A nanobody against a Spirosoma PAS domain-containing protein

The starting design was a 116-residue nanobody, modelled with CDR3 against a helix of this Spirosoma protein and CDR2 along a neighbouring helix and strand. All structures and binding effects were computed, not measured.

Target sequence: MNPGKEYAAMIREQNKSAQILPLCMAWEFMPRPIQRTVHYESETLNKLARTNRWQLPSVLRQLMGQPEWALIVTDPWQIIQYVNEPFELMTGYNRDEVIGWKPSFLQGAQTDVAARQRMKLAIEQEKPNKEMVLNYHKDGSTYWCDITIFPVRNDRQQLVNFIALEQEMVL

Starting nanobody: EVQLQASGGGLVQAGGSLRLSCAASRSIEDILAVGWYRQAPGKQRELVASINSAGRANYPDSVKGRFAISRDNAENTVYLQMNSLKPEDTAVYYCNTLTTGFRQFWGQGTQVTVSS

The predicted pose of the binder on its target:
């Protein structure tokens, strides 16, 4: 197994223990970018939360603290405002190429139509939704994706964002 | 707060071209992305082009190769060049910005009508 995969696992374990520290082990060829990325993304999410005055359910807040989840923040019209590094690694798309797009771009011909319709309906109803869907990497290969979408309201109960937590599943 | 002024809509024959403009009231250096959206009567609003601060553009397949988005930072303006227009492109077109503060601002719509 290459050192990059072991490093990612260690970062996830550190975040579970609520302290983020750089990993300076046998994988020294990756010490700085990962340390900076984790810190930067935490600050960016905090700015998003303050700007939009998020009122997060406690379960969503706890899940968002775990770095292994691919995270997508959209506006109420499903336009992407932010994605994290796990999203980039999972999908093959860079953050700067997906801001301003809709997450449905990940779906394709083999994606179950009924699952797509259920997600669309839940978004229109502003309700949480969980689906297992077939998505496409940037290179065109497919993967099974566990997607949980949460509507996010501000302190005036107005819908301001949707947050999706995604994970590639090995079946 | 960003004020957006969209212009350039009108009536054009199928196969023709039109250029929309979206002028921003302040420097677009604080802007993460600018998008053009359209909404036909009875349909959902859809993205037709976006360009981010790095200059990378994205298009849905329905317009790729026919539409081109560009930005002029000195003029704080984003353009949508629409070529090979089809009657299906008839809609109200809106511009939108996403700022570095993660706020979105929408311009007033401009009507585009493509006659067959």
């Amino acid at each position: 197994m290459n050192p990059g995969k072991e490093y990612a696992a260690m970062i996830r374990e550190q975040n579970k223990s609520a302290q983020i520290l750089p990993l300076c082990m046998a994988w020294e060829f990756m010490p700085r970018p990962i340390q900076r990325t984790v810190h930067y993304e935490s600050e960016t999410l905090n700015k998003l939360a303050r700007t939009n005055r998020w009122q997060l359910p406690s379960v969503l807040r706890q899940l968002m603290g775990q770095p292994e989840w691919a995270l997508i923040v959209t506006d109420p019209w499903q336009i992407i405002q932010y994605v994290n590094e796990p999203f980039e690694l999972m999908t093959g798309y860079n953050r700067d190429e997906v801001i301003g797009w809709k997450p449905s771009f990940l779906q394709g011909a083999q994606t179950d139509v009924a699952a797509r319709q259920r997600m669309k309906l839940a978004i229109e109803q502003e309700k949480p939704n969980k689906e297992m869907v077939l998505n496409y990497h940037k290179d065109g290969s497919t993967y099974w994706c566990d997607i949980t979408i949460f509507p996010v309201r501000n302190d005036r109960q107005q819908l301001v964002n949707f947050i999706a937590l995604e994970q590639e599943m090995v079946l | 707060e960003v004020q957006l002024q969209a212009s350039g809509g009108g009536l054009v024959q199928a196969g023709g071209s039109l250029r929309l403009s979206c002028a921003a009231s302040r420097s677009i250096e604080d802007i993460l992305a600018v998008g053009w959206y359209r909404q036909a009567p009875g349909k959902q609003r859809e993205l037709v082009a976006s360009i981010n601060s790095a200059g990378r553009a994205n298009y849905p397949d329905s317009v790729k190769g026919r539409f081109a988005i560009s930005r002029d930072n000195a003029e704080n303006t984003v353009y949508l060049q629409m070529n090979s227009l089809k009657p299906e492109d008839t809609a109200v077109y809106y511009c939108n910005t996403l700022t570095t503060g993660f706020r979105q601002f929408w311009g007033q719509g401009t009507q585009v009508t493509v006659s067959s």

Numbering runs sequentially along each chain, not by an antibody scheme. In CDR3, Phe102 lay against the target's Thr44, Lys47 and Leu48, while Leu98 met target Gln81 and Gln104 hydrogen-bonded to target Asp75. In CDR2, Asn52 bonded to the backbone of target Asp96, and Asn58 rested on target Trp101. Framework Trp106 covered target Trp77. Each mutant was compared with the parent sequence, meaning the best design up to that point.

Mutant 1. With Gly101 changed to Glu in CDR3, the predicted hold on the target tightened. The backbone hydrogen bond to target Thr51 was unchanged, so the contacts did not explain the gain, though an acid may suit the nearby target Lys47. This became the parent sequence.

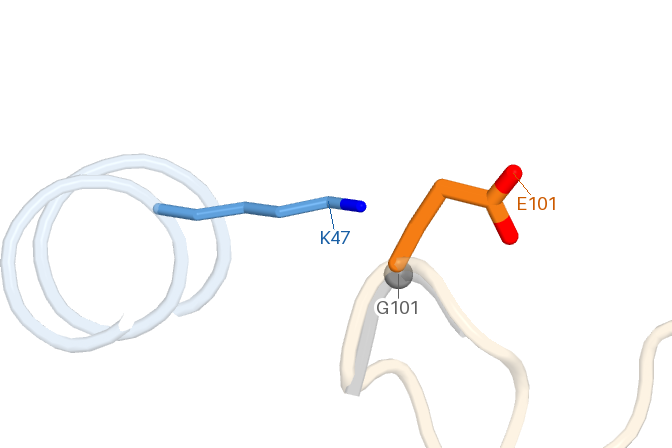
Gly101 to Glu near target Lys47, with the old side chain gray, the new one orange and target residues blue. Each close-up shows one of several predicted models, with close polar atoms joined by dashes; only those that persist from model to model count as bonds in the text.

Mutant 2. The mutations were Asn58 to Ile, Glu101 to His and Gln104 to Phe, and the predicted hold was far looser. The old residues had met target Trp101, Thr51 and, marginally, Asp75 and Gln81. The mutant had no reliable pose, and no single mutation could be blamed.

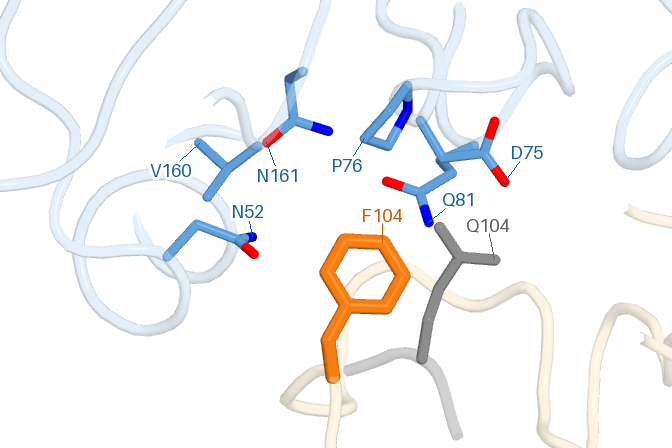
Gln104 to Phe, with target residues including Asp75 and Gln81.

Mutant 3. Leu32 to Phe in CDR1, together with Asn58 to Leu, was computed to be far worse than the parent sequence. Leu32 had only grazed target Ile99, whereas Asn58 had lain on target Trp101. The binder could no longer be placed with confidence.

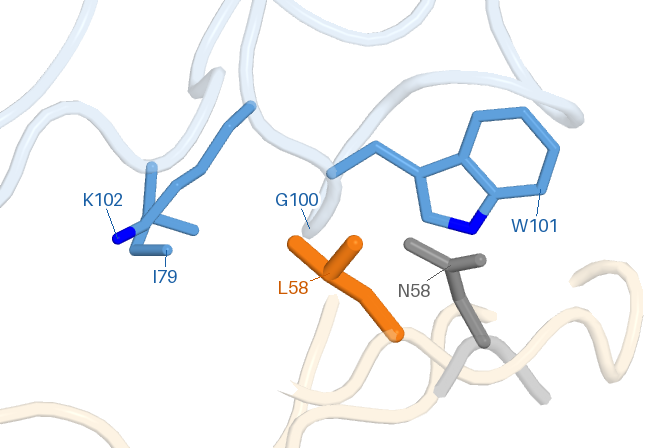
Asn58 to Leu, with target Ile79, Gly100, Trp101 and Lys102.

Mutant 4. With Asn58 to Ser alone, the nanobody was predicted to be a far inferior binder, again without a dependable pose. This isolated position 58 as sensitive. Perhaps the flat amide suited the indole of target Trp101 better than a short or aliphatic side chain.

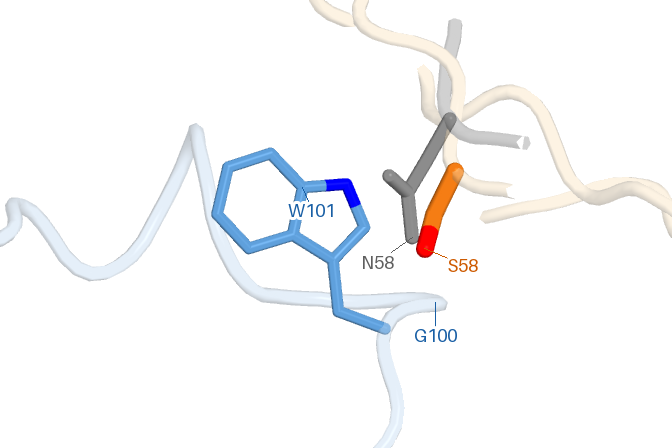
Asn58 to Ser beside target Gly100 and Trp101.

Mutant 5. Once Thr100 to Tyr and Phe102 to Ser were made, the modelled interaction was badly undermined. No convincing pose remained. Serine gave up the ring that had covered target Thr44, Lys47 and Leu48, a plausible cost, but the tyrosine could also have been responsible.

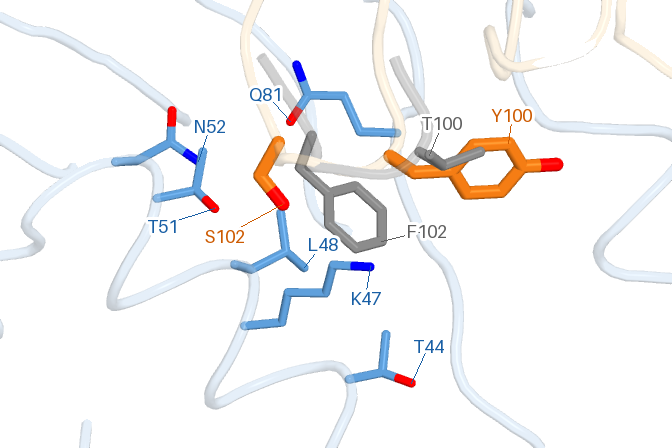
Thr100 to Tyr and Phe102 to Ser laid onto the earlier pose, with target residues including Thr44, Lys47 and Leu48.

Mutant 6. With just Thr100 changed to Leu, the predicted hold loosened greatly and the pose became uncertain. Threonine had scarcely reached target Lys47, so lost contacts offered little explanation. It may instead have supported the shape of CDR3.

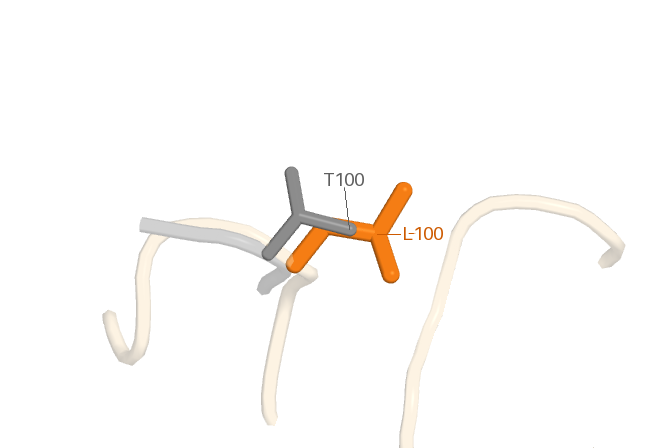
Thr100 to Leu, with no target residue close enough to draw.

Mutant 7. The mutations were Arg56 to Ser, Phe102 to Tyr and Arg103 to Glu, and the predicted hold was tighter. Ser56 traded a salt bridge with target Glu97 for hydrogen bonds to that residue's backbone and to target Trp101. Tyr102 kept the helix contacts and also reached target Gln81, while Glu103 settled more closely on target Thr51. Despite lost framework packing on target Trp77 and Ile79, all three were carried forward.

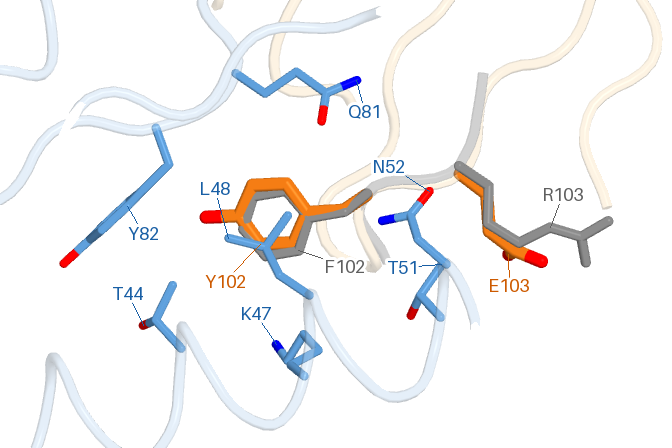
Phe102 to Tyr and Arg103 to Glu, with target residues including Lys47, Thr51 and Gln81.

Mutant 8. Ser50 to Asn with Asn52 to Leu in CDR2 was computed to be worse than the parent sequence. Position 50 shifted its backbone partner from target Gly100 to Ile99. Leu52 touched target Asp96 but could not replace the amide's hydrogen bonds to the backbone of target Asp96 and Ile99. New framework contacts apparently did not compensate.

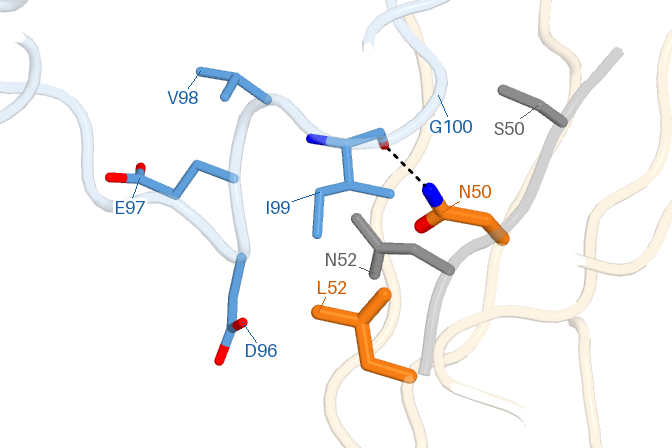
Ser50 to Asn and Asn52 to Leu along target Asp96 to Gly100.

Mutant 9. With Ala54 to Phe and Ala57 to Leu installed, the nanobody was predicted to be a superior binder. Phe54 touched target Asp96, as alanine had. Position 57 went from brushing target Trp101 to bonding with it through the binder's backbone, and the framework regained target Trp77 and Ile79. CDR2 may have seated better, and both mutations were kept.

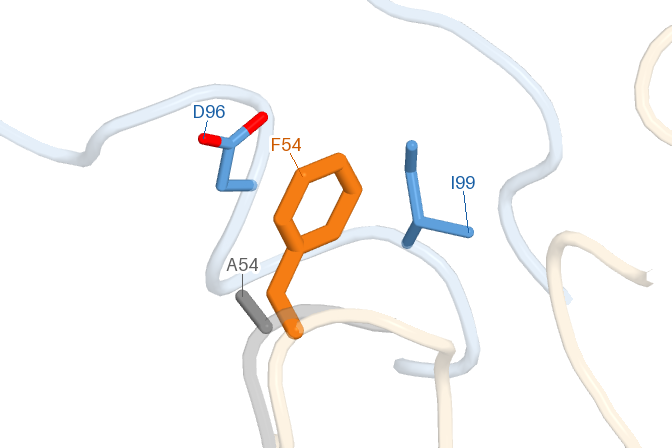
Ala54 to Phe beside target Asp96 and Ile99.

Mutant 10. Once Phe54 to Ala and Asn58 to His were made, the modelled interaction was strengthened. Ala54 still met target Asp96, suggesting that the phenyl ring was dispensable. His58 stayed on target Trp101 and hydrogen-bonded to the backbone of target Lys102, where asparagine had used Gly100. Imidazole, like an amide, is flat and polar, which may explain the fit. This became the parent sequence.

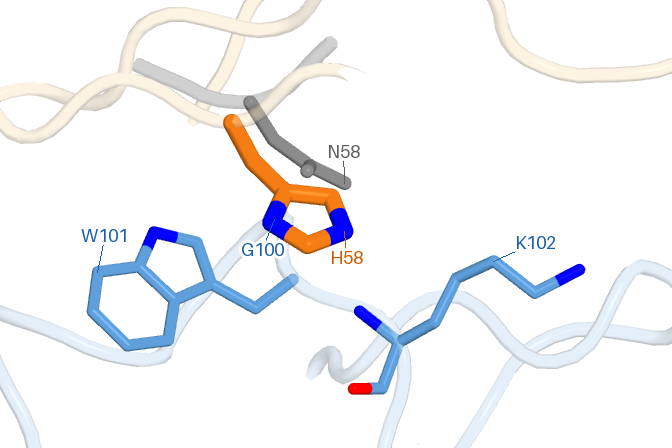
Asn58 to His, with target Gly100, Trp101 and Lys102.

Mutant 11. With Asn52 changed to Asp and Leu98 to Phe, the predicted hold loosened sharply, leaving no trustworthy pose. Aspartate cannot donate hydrogen bonds as the amide did, and would bring negative charge near target Asp96 and Glu97. Phenylalanine might equally have crowded target Gln81, where leucine had fitted.

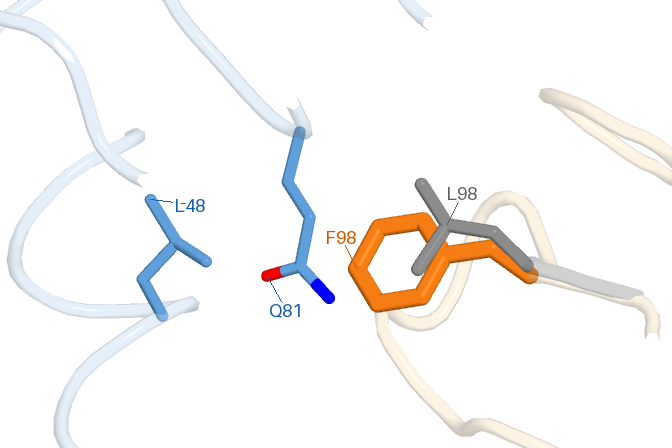
Leu98 to Phe laid onto the earlier pose, with target Leu48 and Gln81.

Mutant 12. The mutations were Ser56 to Arg, Glu101 to Gly and Tyr102 to Phe, and the predicted hold was far looser. Arg56 recovered its salt bridge to target Glu97, but lost the serine's hydrogen bonds and approached the like-charged target Lys138. Gly101 gave up a salt bridge that the glutamate had by then formed with target Lys47. Phe102 retained only target Thr44 and Leu48.

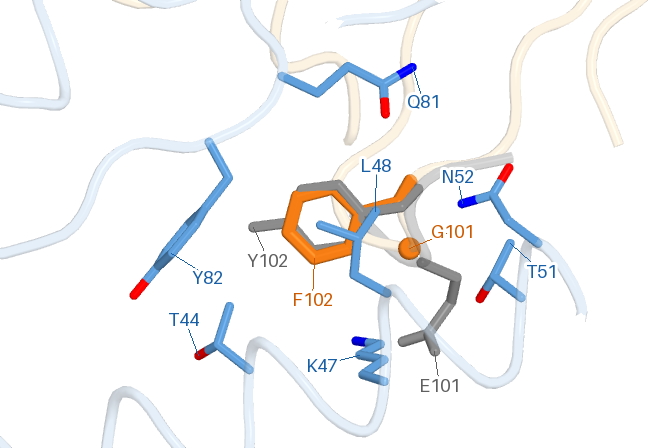
Glu101 to Gly and Tyr102 to Phe, with target residues including Thr44, Lys47 and Leu48.

Mutant 13. Asn52 to Tyr, His58 to Leu and Glu101 to Gln together were computed to be far worse than the parent sequence. The binder took a different pose, with Tyr52 against target Lys130 to Met132, Leu58 by target Leu21 and Gln101 on target Pro57. Removing polar anchors from both loops probably destabilised the original arrangement.

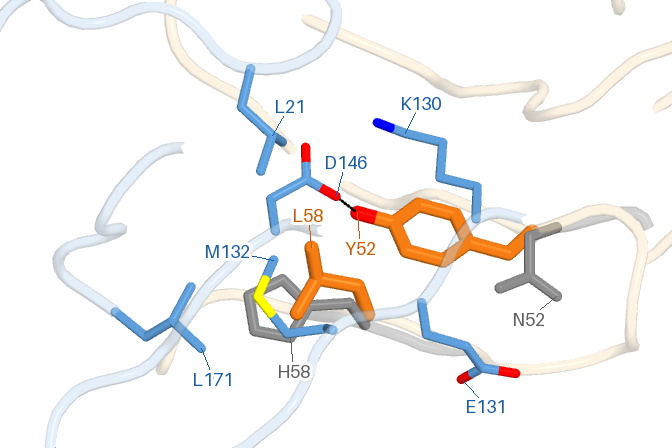
Asn52 to Tyr and His58 to Leu, the old binder laid onto the new pose, with target residues including Leu21, Lys130 and Met132.

Mutant 14. With Ser50 to Tyr and Asn52 to Arg installed, the nanobody was predicted to be an inferior binder. Arg52 bonded to the backbone of target Asp96, Glu97 and Ile99, but binder Ser56 lost target Glu97, and Tyr50 lay on target Gly100 without the serine's hydrogen bond. The larger side chains seemed to gain contacts at their neighbours' expense.

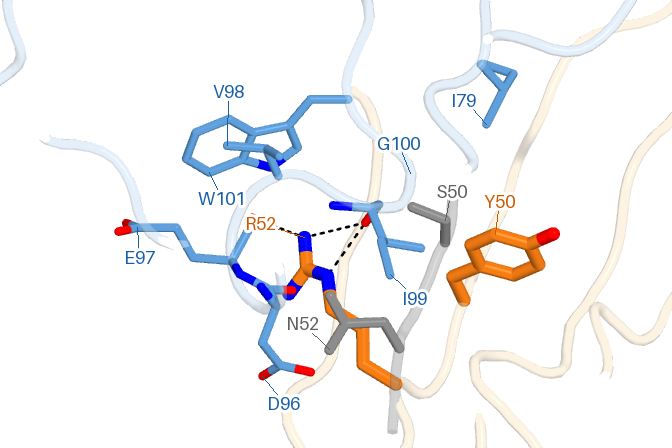
Ser50 to Tyr and Asn52 to Arg, with target Ile79 and Asp96 to Trp101.

Mutant 15. Once Ser50 to His and Thr100 to Tyr were made, the modelled interaction was severely undermined. His50 lost the hydrogen bond to the backbone of target Gly100, and Tyr100 engaged target Lys47 no better than threonine had. Framework Tyr37 also lost target Asp75 and Trp77. Added bulk at either site could have been the cause.

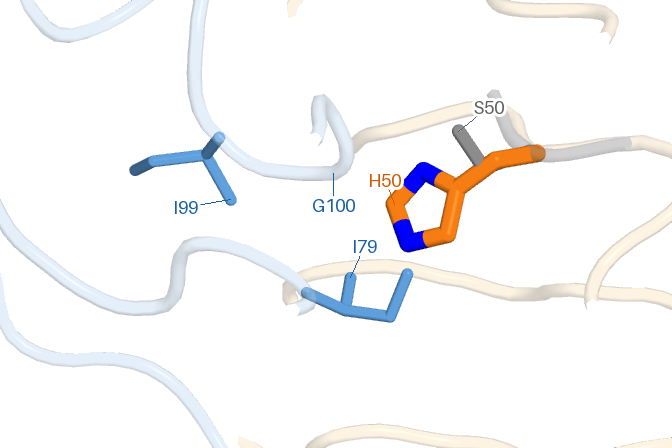
Ser50 to His, with target Ile79, Ile99 and Gly100.

Mutant 16. With Ser56 changed to Arg and Tyr102 to Phe, the predicted hold loosened greatly, even though Glu101 remained. Phe102 kept all the tyrosine's partners. Arg56 again exchanged hydrogen bonds for the salt bridge to target Glu97, and binder His58 lost its bond to target Lys102. That pointed toward position 56, although the two mutations were never separated.

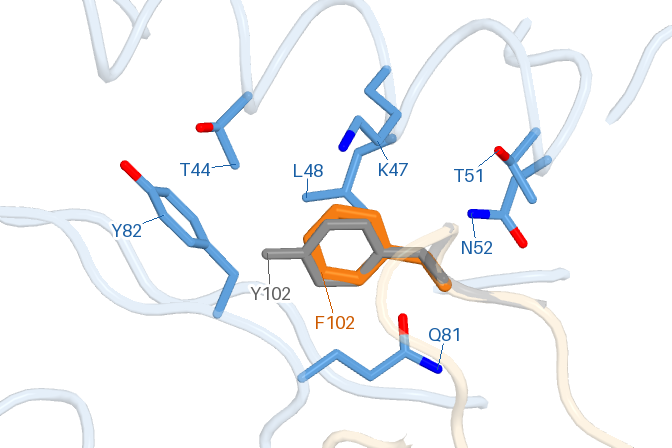
Tyr102 to Phe, with target residues including Thr44, Lys47, Leu48 and Gln81.

Mutant 17. The mutation was Leu32 to Trp, and the predicted hold was far looser. Tryptophan packed against target Ile99, which leucine had only skimmed, so the contacts did not account for the loss. The large ring may have strained the neighbouring loops.

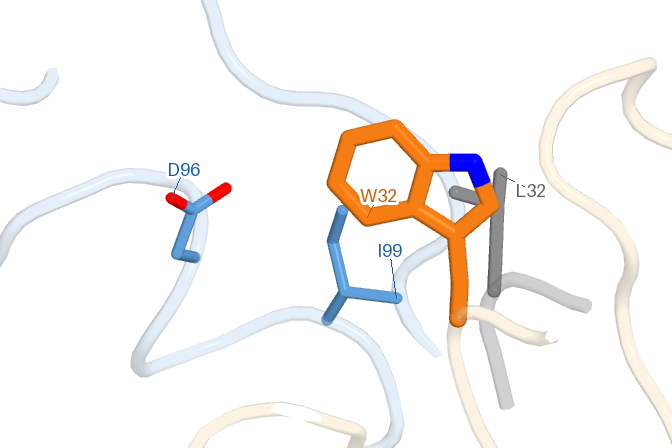
Leu32 to Trp near target Asp96 and Ile99.

The best design overall was mutant 10, predicted to bind far better than the start and with a confidently modelled interface. It carried Arg56 to Ser, Ala57 to Leu, Asn58 to His, Gly101 to Glu, Phe102 to Tyr and Arg103 to Glu.

Final nanobody: EVQLQASGGGLVQAGGSLRLSCAASRSIEDILAVGWYRQAPGKQRELVASINSAGSLHYPDSVKGRFAISRDNAENTVYLQMNSLKPEDTAVYYCNTLTTEYEQFWGQGTQVTVSS

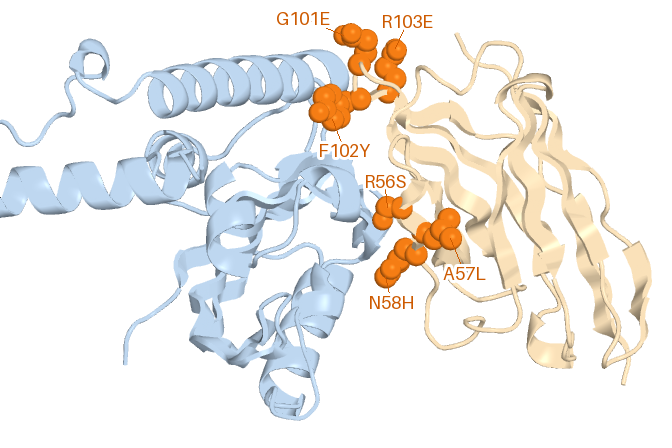
The final complex, with the target pale blue, the binder pale orange and side chains that differ from the start as orange spheres.

Along the target's Asp96 to Lys102, the predictions favored compact polar side chains that hydrogen-bond to the backbone: binder Ser50, Asn52 and Ser56. Beside them, Leu57 bonded through its own backbone, and a flat, polar residue at 58, preferably histidine, lay on target Trp101. Against the target helix from Thr44 to Thr51, they favored an aromatic at binder position 102, tyrosine in the best design, flanked by Glu101 facing target Lys47 and Glu103 on target Thr51. Between these patches, the binder's Tyr37, Arg45, Leu47 and Trp106 covered target Trp77 and Ile79, while its Leu98 and Gln104 met target Gln81 and Asp75.

The predictions argued against enlarging binder positions 32, 50 or 100, replacing Asn52, putting serine or an aliphatic residue at 58, or restoring Arg56 together with Phe102. Several of these were tested only in combination, so they are cautions more than rules.